A binder for this site on the ribonuclease VapC from Glycomyces has to cover nonpolar side chains while finding partners for the charged ones that lie among them. The surface is mostly helical and mixes leucines and a phenylalanine with arginines and acidic residues. Burying the first kind is generally favorable, but stripping water from a charge is costly unless a hydrogen bond or salt bridge takes its place.

Target sequence: MIVVDASVLAPALVSFSDSDRRLRAALQEHELAAPGHVNLEVMSILRKYCRRKVLTEERAALAFFDLCELDLERVPTAAFELRIWELRHNFTSYDAAYVALAERFAAELWTFDRKLAAAPGADCVIRVPDSD

Starting design, a 72-residue minibinder: GRGFVDYESMSLEELAKAAKEDTEAAFKKYSGKDEEKREAVEKGIRLIDEALKAGSRSLIYKYFAKYLGIVM

Predicted structure:
Amino acid sequence: MIVVDASVLAPALVSFSDSDRRLRAALQEHELAAPGHVNLEVMSILRKYCRRKVLTEERAALAFFDLCELDLERVPTAAFELRIWELRHNFTSYDAAYVALAERFAAELWTFDRKLAAAPGADCVIRVPDSD
Amino acid sequence: GRGFVDYESMSLEELAKAAKEDTEAAFKKYSGKDEEKREAVEKGIRLIDEALKAGSRSLIYKYFAKYLGIVM
């Protein structure tokens, strides 16, 4: 079990490069979980890719469909809101949701956000997956 | 649920097959008794087959995305 954020899911869904294919292979070795709002964050990234013209509307629609069908455990944040609040001094509430969920599952959090990965105060391993 | 799908590594035949199967599965899951949407799916499948005969990956993506959007 690993917890994944939108910075990891979006490139895995779209697969722009060989490093994204390696990311997919790594993710497929684990059961995946995320806070219940993860889909909204991924949709925001896909929208941004389209506005920047690095992704066609057709491919973004397919990535969105794949997100909806993905075997991903989406956990409502109500179950760990107190821990999210306790983390507020070192993390934004959005980041703390991922940290708290990873702590709850005794799992690693995988993210490409280096500020999140470098922040103190988490009781879980926060990993930046290998990439180009 | 399912894993990640690598559309870019598929042949045109594989992509067309996946597009038709995924569109039918999405119809059954989200729209299963809507006769207008059933007719739309049948049209979408025919258009995907025509795009395959034309050798056009971009047309397969176009019809796949369109008819998924109709049934979801």

All structures and outcomes here come from computation, and none is a laboratory measurement. At the start, the binder's N-terminal loop lies across the target from Arg21 and Arg24 to Asp71, while its first and third helices face the stretch from Glu58 to Glu69. Every change is made in the binder, and each mutant is compared with the reference, the best design up to that point.

Changing aspartate 22 to tyrosine gives a mutant that ranks far better than the starting design. In the binder's first helix, Asp22 rests against the target's Phe65, bringing a negative charge near the acidic Asp66 and Glu69. Tyr22 hydrogen bonds to Asp66 and to the target backbone at Phe65 and Asp66, and it packs against Glu69. The gain plausibly comes from trading a like charge for a longer, neutral hydrogen bond donor. This mutant becomes the reference.

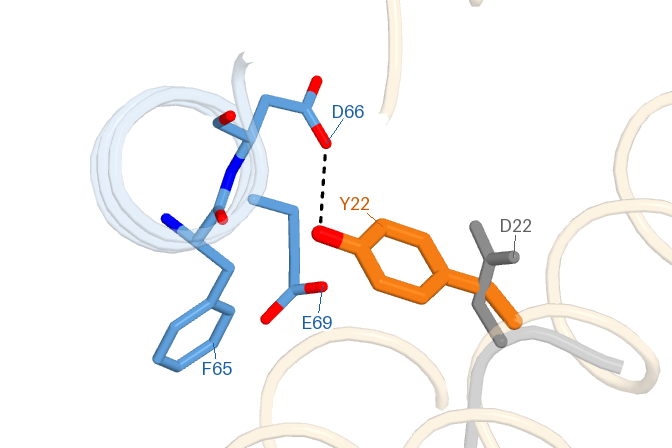
Aspartate 22 to tyrosine, with the old side chain in gray, the new one in orange and the target's Phe65, Asp66 and Glu69 in blue. In every panel, a dashed line is a polar contact in that particular model; the text goes by what most predictions agree on, which may be fewer bonds.

With alanine 54 to glutamate and isoleucine 70 to glutamine, the design ranks about level with the reference. These positions, in the second and third helices, make no lasting contact with the target before or after, which may be why they tolerate polar side chains. Neither change is kept.

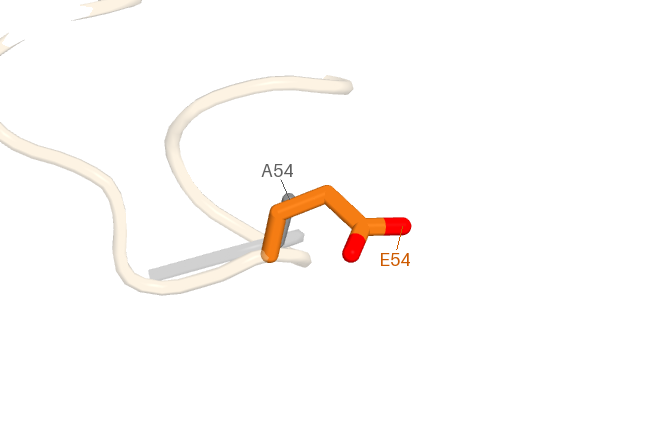
Alanine 54 to glutamate, with no target residue near enough to draw.

Phenylalanine 4 to tryptophan, together with glutamate 8 to lysine, makes the design far less likely to bind, by the model. In the reference loop, Phe4 nestles among the target's Leu9, Ala12, Leu13, Arg24, Leu27, Leu32 and Leu70, and Glu8 forms a salt bridge with its Arg59. The mutant cannot be placed reliably on the target. The larger ring may overfill the pocket, the lysine may repel Arg59, or both.

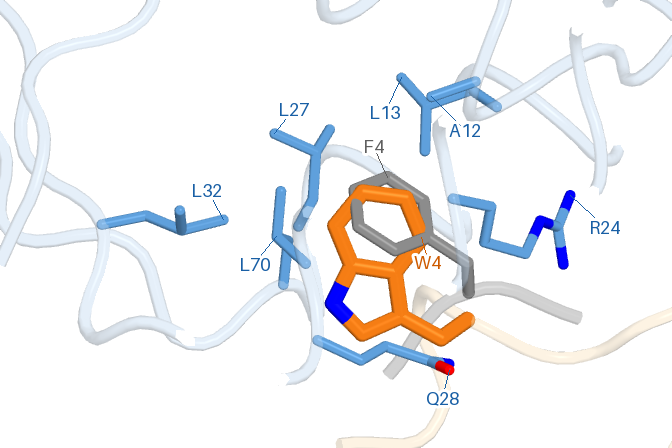
Phenylalanine 4 to tryptophan, shown with target residues including Leu13, Leu27, Leu32 and Leu70.

The mutant carrying phenylalanine 4 to leucine and phenylalanine 64 to serine underperforms by a wide margin in silico. Leu4 stays in the pocket and gains a backbone hydrogen bond to the target's Gln28, but no longer reaches Leu9 or Leu32. In the third helix, Ser64 only grazes the target's Leu62, which Phe64 packs against. Lost nonpolar contact is a likely cause, though the two sites cannot be weighed separately.

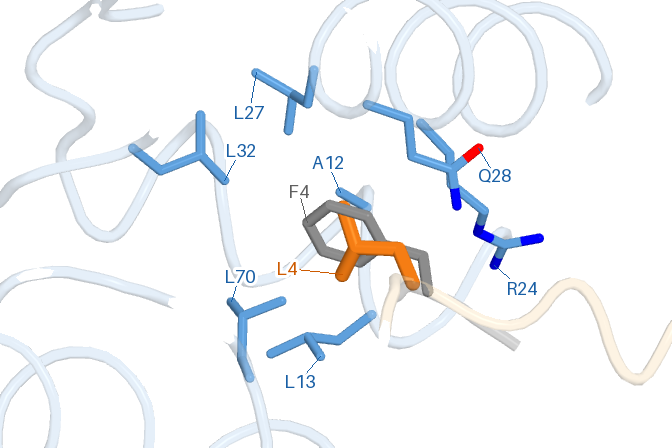
Phenylalanine 4 to leucine among the target's Ala12, Leu13, Leu27, Leu32 and Leu70.

Arginine 2 to leucine with lysine 29 to glutamate is expected to give a much weaker binder. In the reference, the loop's Arg2 forms a salt bridge with the target's Asp66 and backbone hydrogen bonds with Glu69 and Asp71, while Lys29 in the first helix pairs with Glu69. The model finds no dependable arrangement for the mutant. Removing one positive charge and reversing another probably suits this acidic patch poorly.

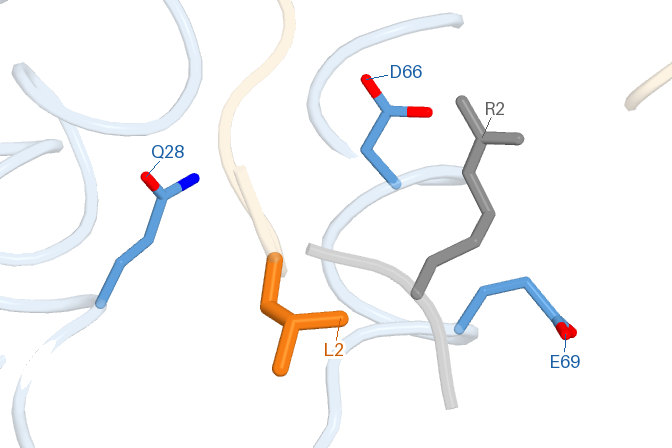
Arginine 2 to leucine, with the mutant laid onto the earlier design's pose beside the target's Gln28, Asp66 and Glu69.

When glycine 1 to tyrosine is combined with tyrosine 30 to tryptophan, the design ranks worse. Tyr1 packs against the target's Asp71, which the terminal glycine only brushes. In the first helix, Trp30 keeps the tyrosine's hydrogen bond to the target's Glu69 but loses the packing against it. A poorer fit there is possible, but either change could be responsible.

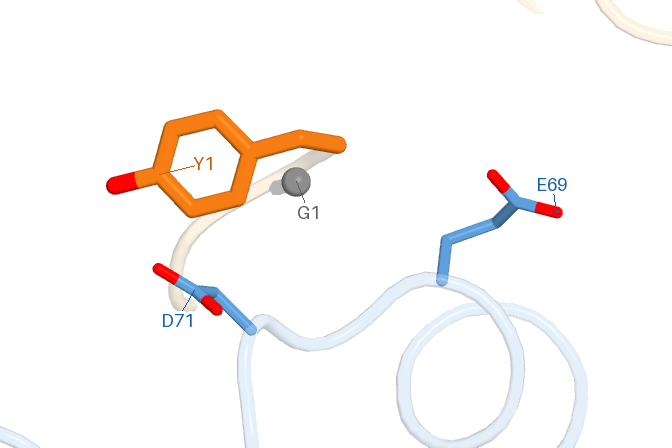
Glycine 1 to tyrosine near the target's Glu69 and Asp71.

The mutant with alanine 18 to phenylalanine and tyrosine 63 to histidine outperforms the reference in silico. Neither position, in the first and third helices respectively, holds a steady contact with the target in either design. Elsewhere, the binder's Val5 gains packing on the target's Asp66 and its Tyr7 on Arg59 and Leu62, while its Glu8 stops packing on Arg59. The effect may be indirect, and the contacts do not show which change produces it. Both are carried forward in the new reference.

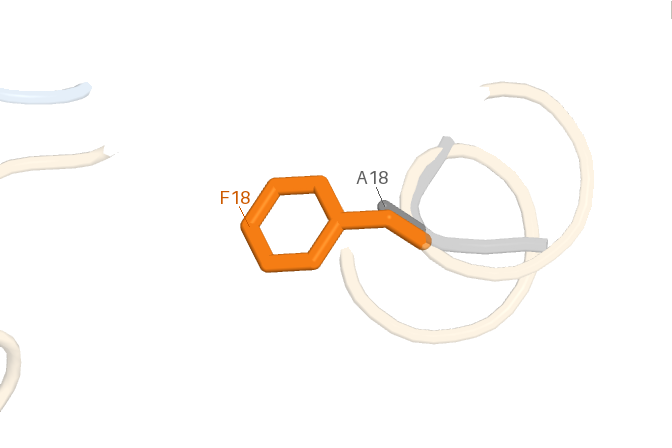
Alanine 18 to phenylalanine, with no target residue close enough to appear.

Glycine 3 to asparagine plus tyrosine 22 to asparagine leaves the design less likely to bind, by the model. Like the glycine, Asn3 in the loop hardly touches the target. Asn22 loses the tyrosine's hydrogen bonds to the target's Phe65 backbone and Asp66, along with its packing on Glu69. This suggests that position 22 needs reach as well as neutrality, although the loop change may contribute.

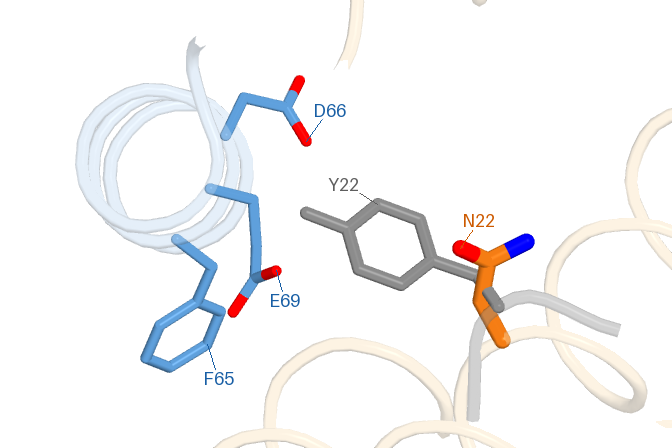
Tyrosine 22 to asparagine, with the target's Phe65, Asp66 and Glu69.

A mutant with glycine 1 to methionine and tyrosine 30 to serine ranks far worse. Met1 finds no stable partner, where the glycine had only a glancing contact with the target's Asp71. Ser30 gives up both the hydrogen bond and the packing with the target's Glu69. The short serine is the likelier cause, though it is not tested alone.

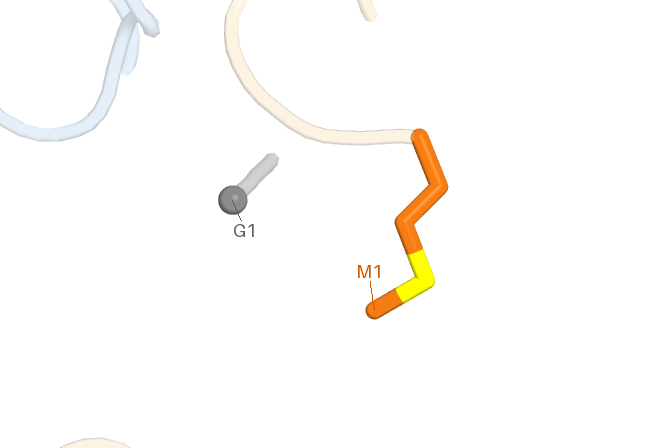
Glycine 1 to methionine, with the old binder laid onto the new pose and no target residue in drawing range.

Aspartate 6 to glycine is expected to bind about as well as the reference. The loop loses its salt bridges from Asp6 to the target's Arg21 and Arg24, but the binder's Glu8 picks up one with Arg24. That substitute may offset the loss, and exposed salt bridges often contribute little in any case. The change is not kept.

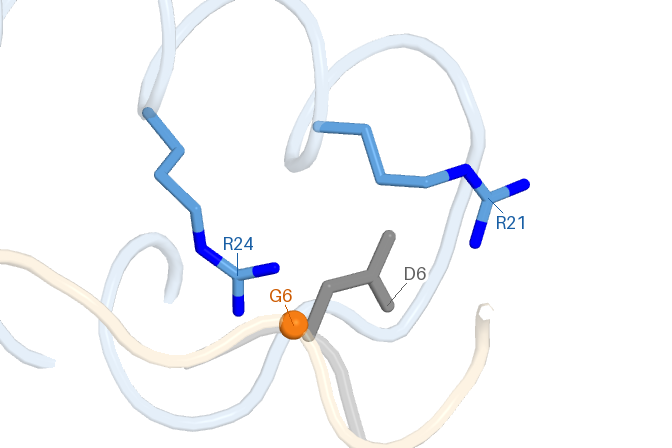
Aspartate 6 to glycine beside the target's Arg21 and Arg24.

With alanine 65 to lysine, the design is predicted to be a much weaker binder. Ala65, in the third helix, sits against the target's Glu58 and Leu62. The lysine contacts Glu58 and Ala61 instead, without forming a salt bridge, and the binder's Tyr61 loses its packing on the target's Arg59. A long, charged side chain seems to disturb a close fit between helices.

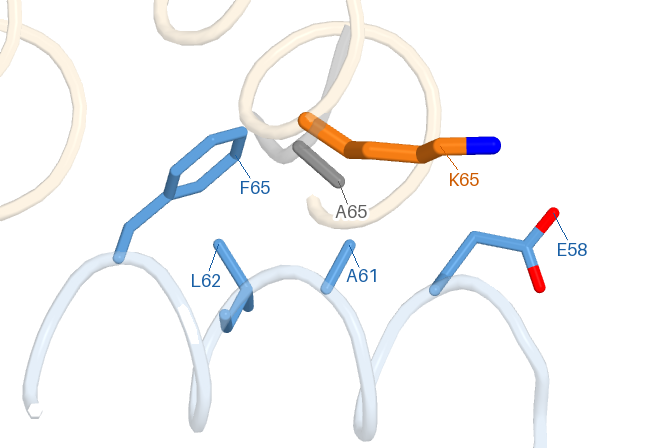
Alanine 65 to lysine against the target's Glu58, Ala61, Leu62 and Phe65.

Glutamate 8 to glutamine, paired with tyrosine 30 to tryptophan, underperforms heavily in silico. The neutral Gln8 loses the salt bridge to the target's Arg59 and makes only faint contacts nearby. Trp30 this time has no steady hold on the target's Glu69, and the binder's Tyr22 loses its contacts with Asp66 and Glu69. Separate parts of the interface loosen, so the cost cannot be assigned to one change.

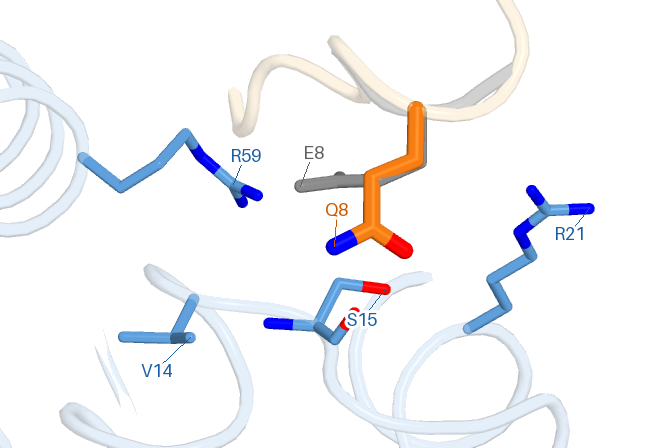
Glutamate 8 to glutamine near the target's Val14, Ser15, Arg21 and Arg59.

Changing tyrosine 61 to proline produces a mutant that ranks worse. The tyrosine, in the third helix, lies against the target's Arg59 and Leu62, whereas the proline just skims Glu58. The missing ring could explain the result, and proline, which lacks a backbone NH, may also strain the helix.

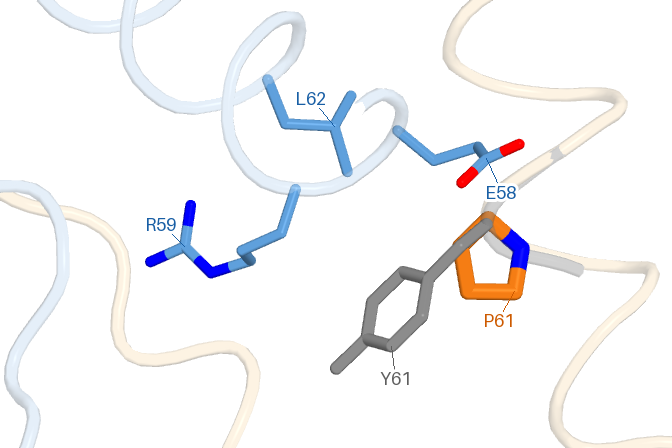
Tyrosine 61 to proline, with the target's Glu58, Arg59 and Leu62.

By the model, leucine 68 to tyrosine makes binding far less likely. Tyr68, in the third helix, keeps the leucine's packing on the target's Phe65 and adds a hydrogen bond to Glu69. However, the binder's Tyr22 loses its contacts with Asp66 and Glu69, and its Met72 shifts from Glu69 to Cys68. The bulkier ring appears to gain its bond by displacing its neighbors.

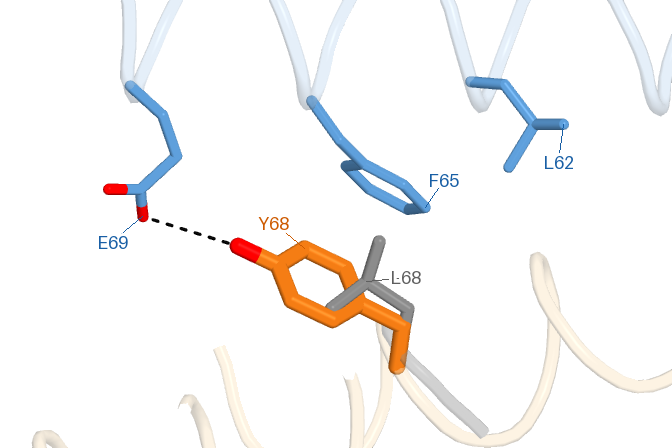
Leucine 68 to tyrosine beside the target's Leu62, Phe65 and Glu69.

Aspartate 6 to asparagine and serine 9 to glutamine together give a mutant that underperforms in silico. Asn6 swaps the loop's salt bridges to the target's Arg21 and Arg24 for a hydrogen bond to Arg24, and position 9 remains at the fringe of Arg21. Since glycine is tolerated at position 6, the lost charge alone is an unlikely explanation. Here the binder's Glu8 forms no replacement bridge and its Tyr61 slips off Arg59, either of which may matter.

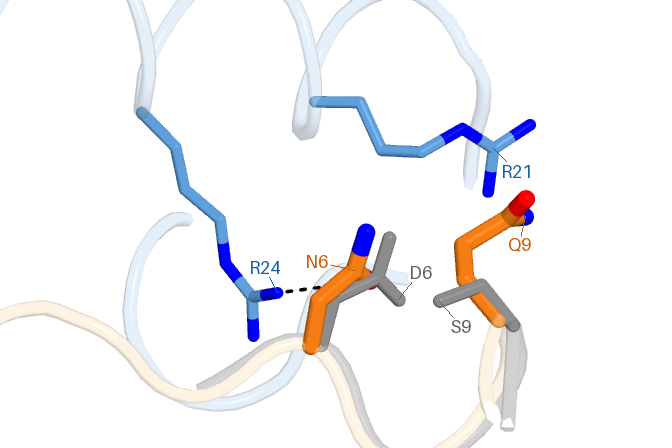
Aspartate 6 to asparagine and serine 9 to glutamine, with the target's Arg21 and Arg24.

Lysine 29 to leucine is expected to yield a weaker binder. The first helix loses its salt bridge to the target's Glu69, and the leucine makes no lasting contact in return. As a lone change, this is good evidence that the model values the charge pair.

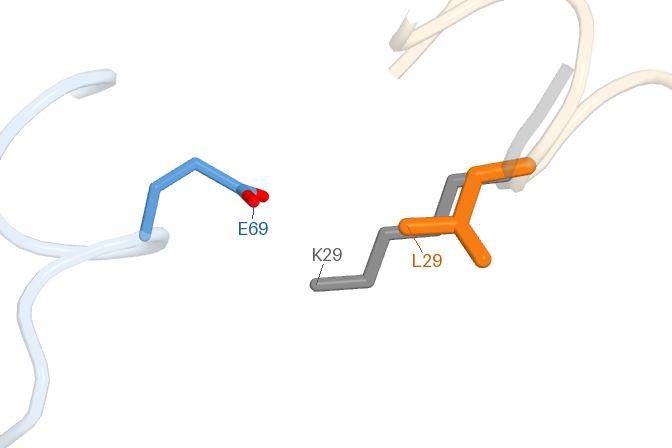
Lysine 29 to leucine opposite the target's Glu69.

The mutant with methionine 72 to arginine ranks below the reference. The C-terminal methionine packs on the target's Phe65 and Glu69, and the arginine keeps Phe65 while forming a salt bridge with Glu69. Meanwhile the binder's Tyr22 loses its contacts with Asp66 and Glu69, so the new bridge may cost more than it brings.

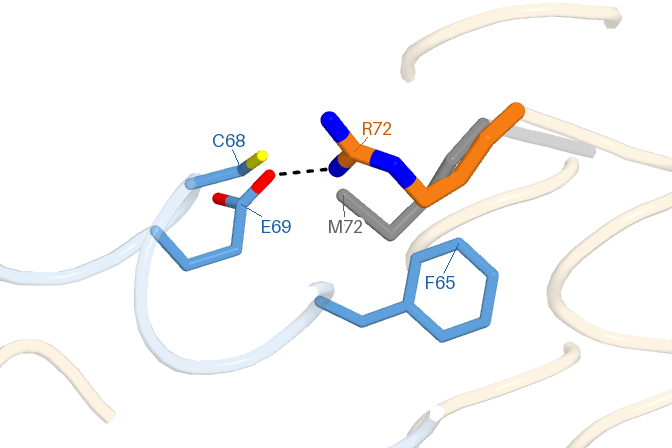
Methionine 72 to arginine near the target's Phe65, Cys68 and Glu69.

Combining tyrosine 30 to isoleucine with tyrosine 61 to phenylalanine gives a design that ranks far worse. Phe61 preserves the packing on the target's Arg59 and Leu62. Ile30 loses hold of the target's Glu69, as do the binder's Lys29 and Tyr22, and Tyr22 also loses its bond to Asp66. The pattern points to position 30, without ruling out an effect at 61.

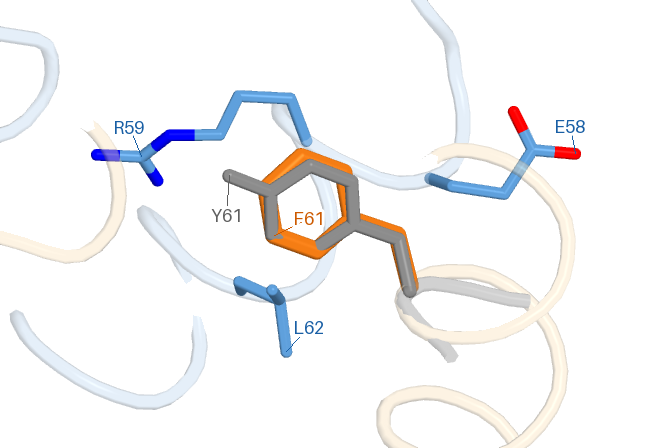
Tyrosine 61 to phenylalanine against the target's Glu58, Arg59 and Leu62.

The best design overall carries aspartate 22 to tyrosine, alanine 18 to phenylalanine and tyrosine 63 to histidine. It ranks far better than the start, and its interface is predicted with confidence.

Final sequence: GRGFVDYESMSLEELAKFAKEYTEAAFKKYSGKDEEKREAVEKGIRLIDEALKAGSRSLIYKHFAKYLGIVM

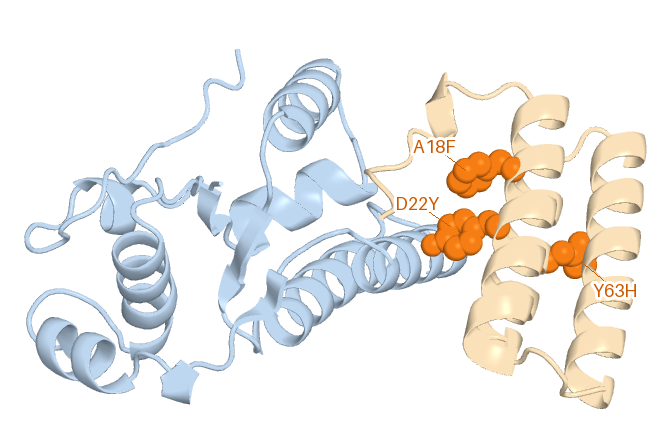
The final complex, with the target in pale blue, the binder in pale orange and the side chains that differ from the start as orange spheres.

The predictions favor a binder that meets the target's Asp66 and Glu69 with long hydrogen bond donors and a positive charge: tyrosine at 22, lysine at 29 and tyrosine at 30. The support at 22 and 29 includes single changes, while that at 30 comes from paired ones. In the N-terminal loop, again on paired evidence, they favor Phe4 in the target's leucine-rich pocket, Arg2 by the acidic patch and Glu8 opposite Arg59. The charge at binder position 6 can be dispensable.

Along the target's Arg59, Leu62 and Phe65, the predicted preference is for close nonpolar packing, with aromatic rings at binder positions 61 and 64, a small alanine at 65, leucine at 68 and methionine at 72. Phe18 and His63 help as a pair, for reasons that remain unclear. The predictions argue against acidic side chains facing the target's carboxylates, proline at 61, a long charged residue at 65, and new bonds to Glu69 that come at the expense of the binder's Tyr22.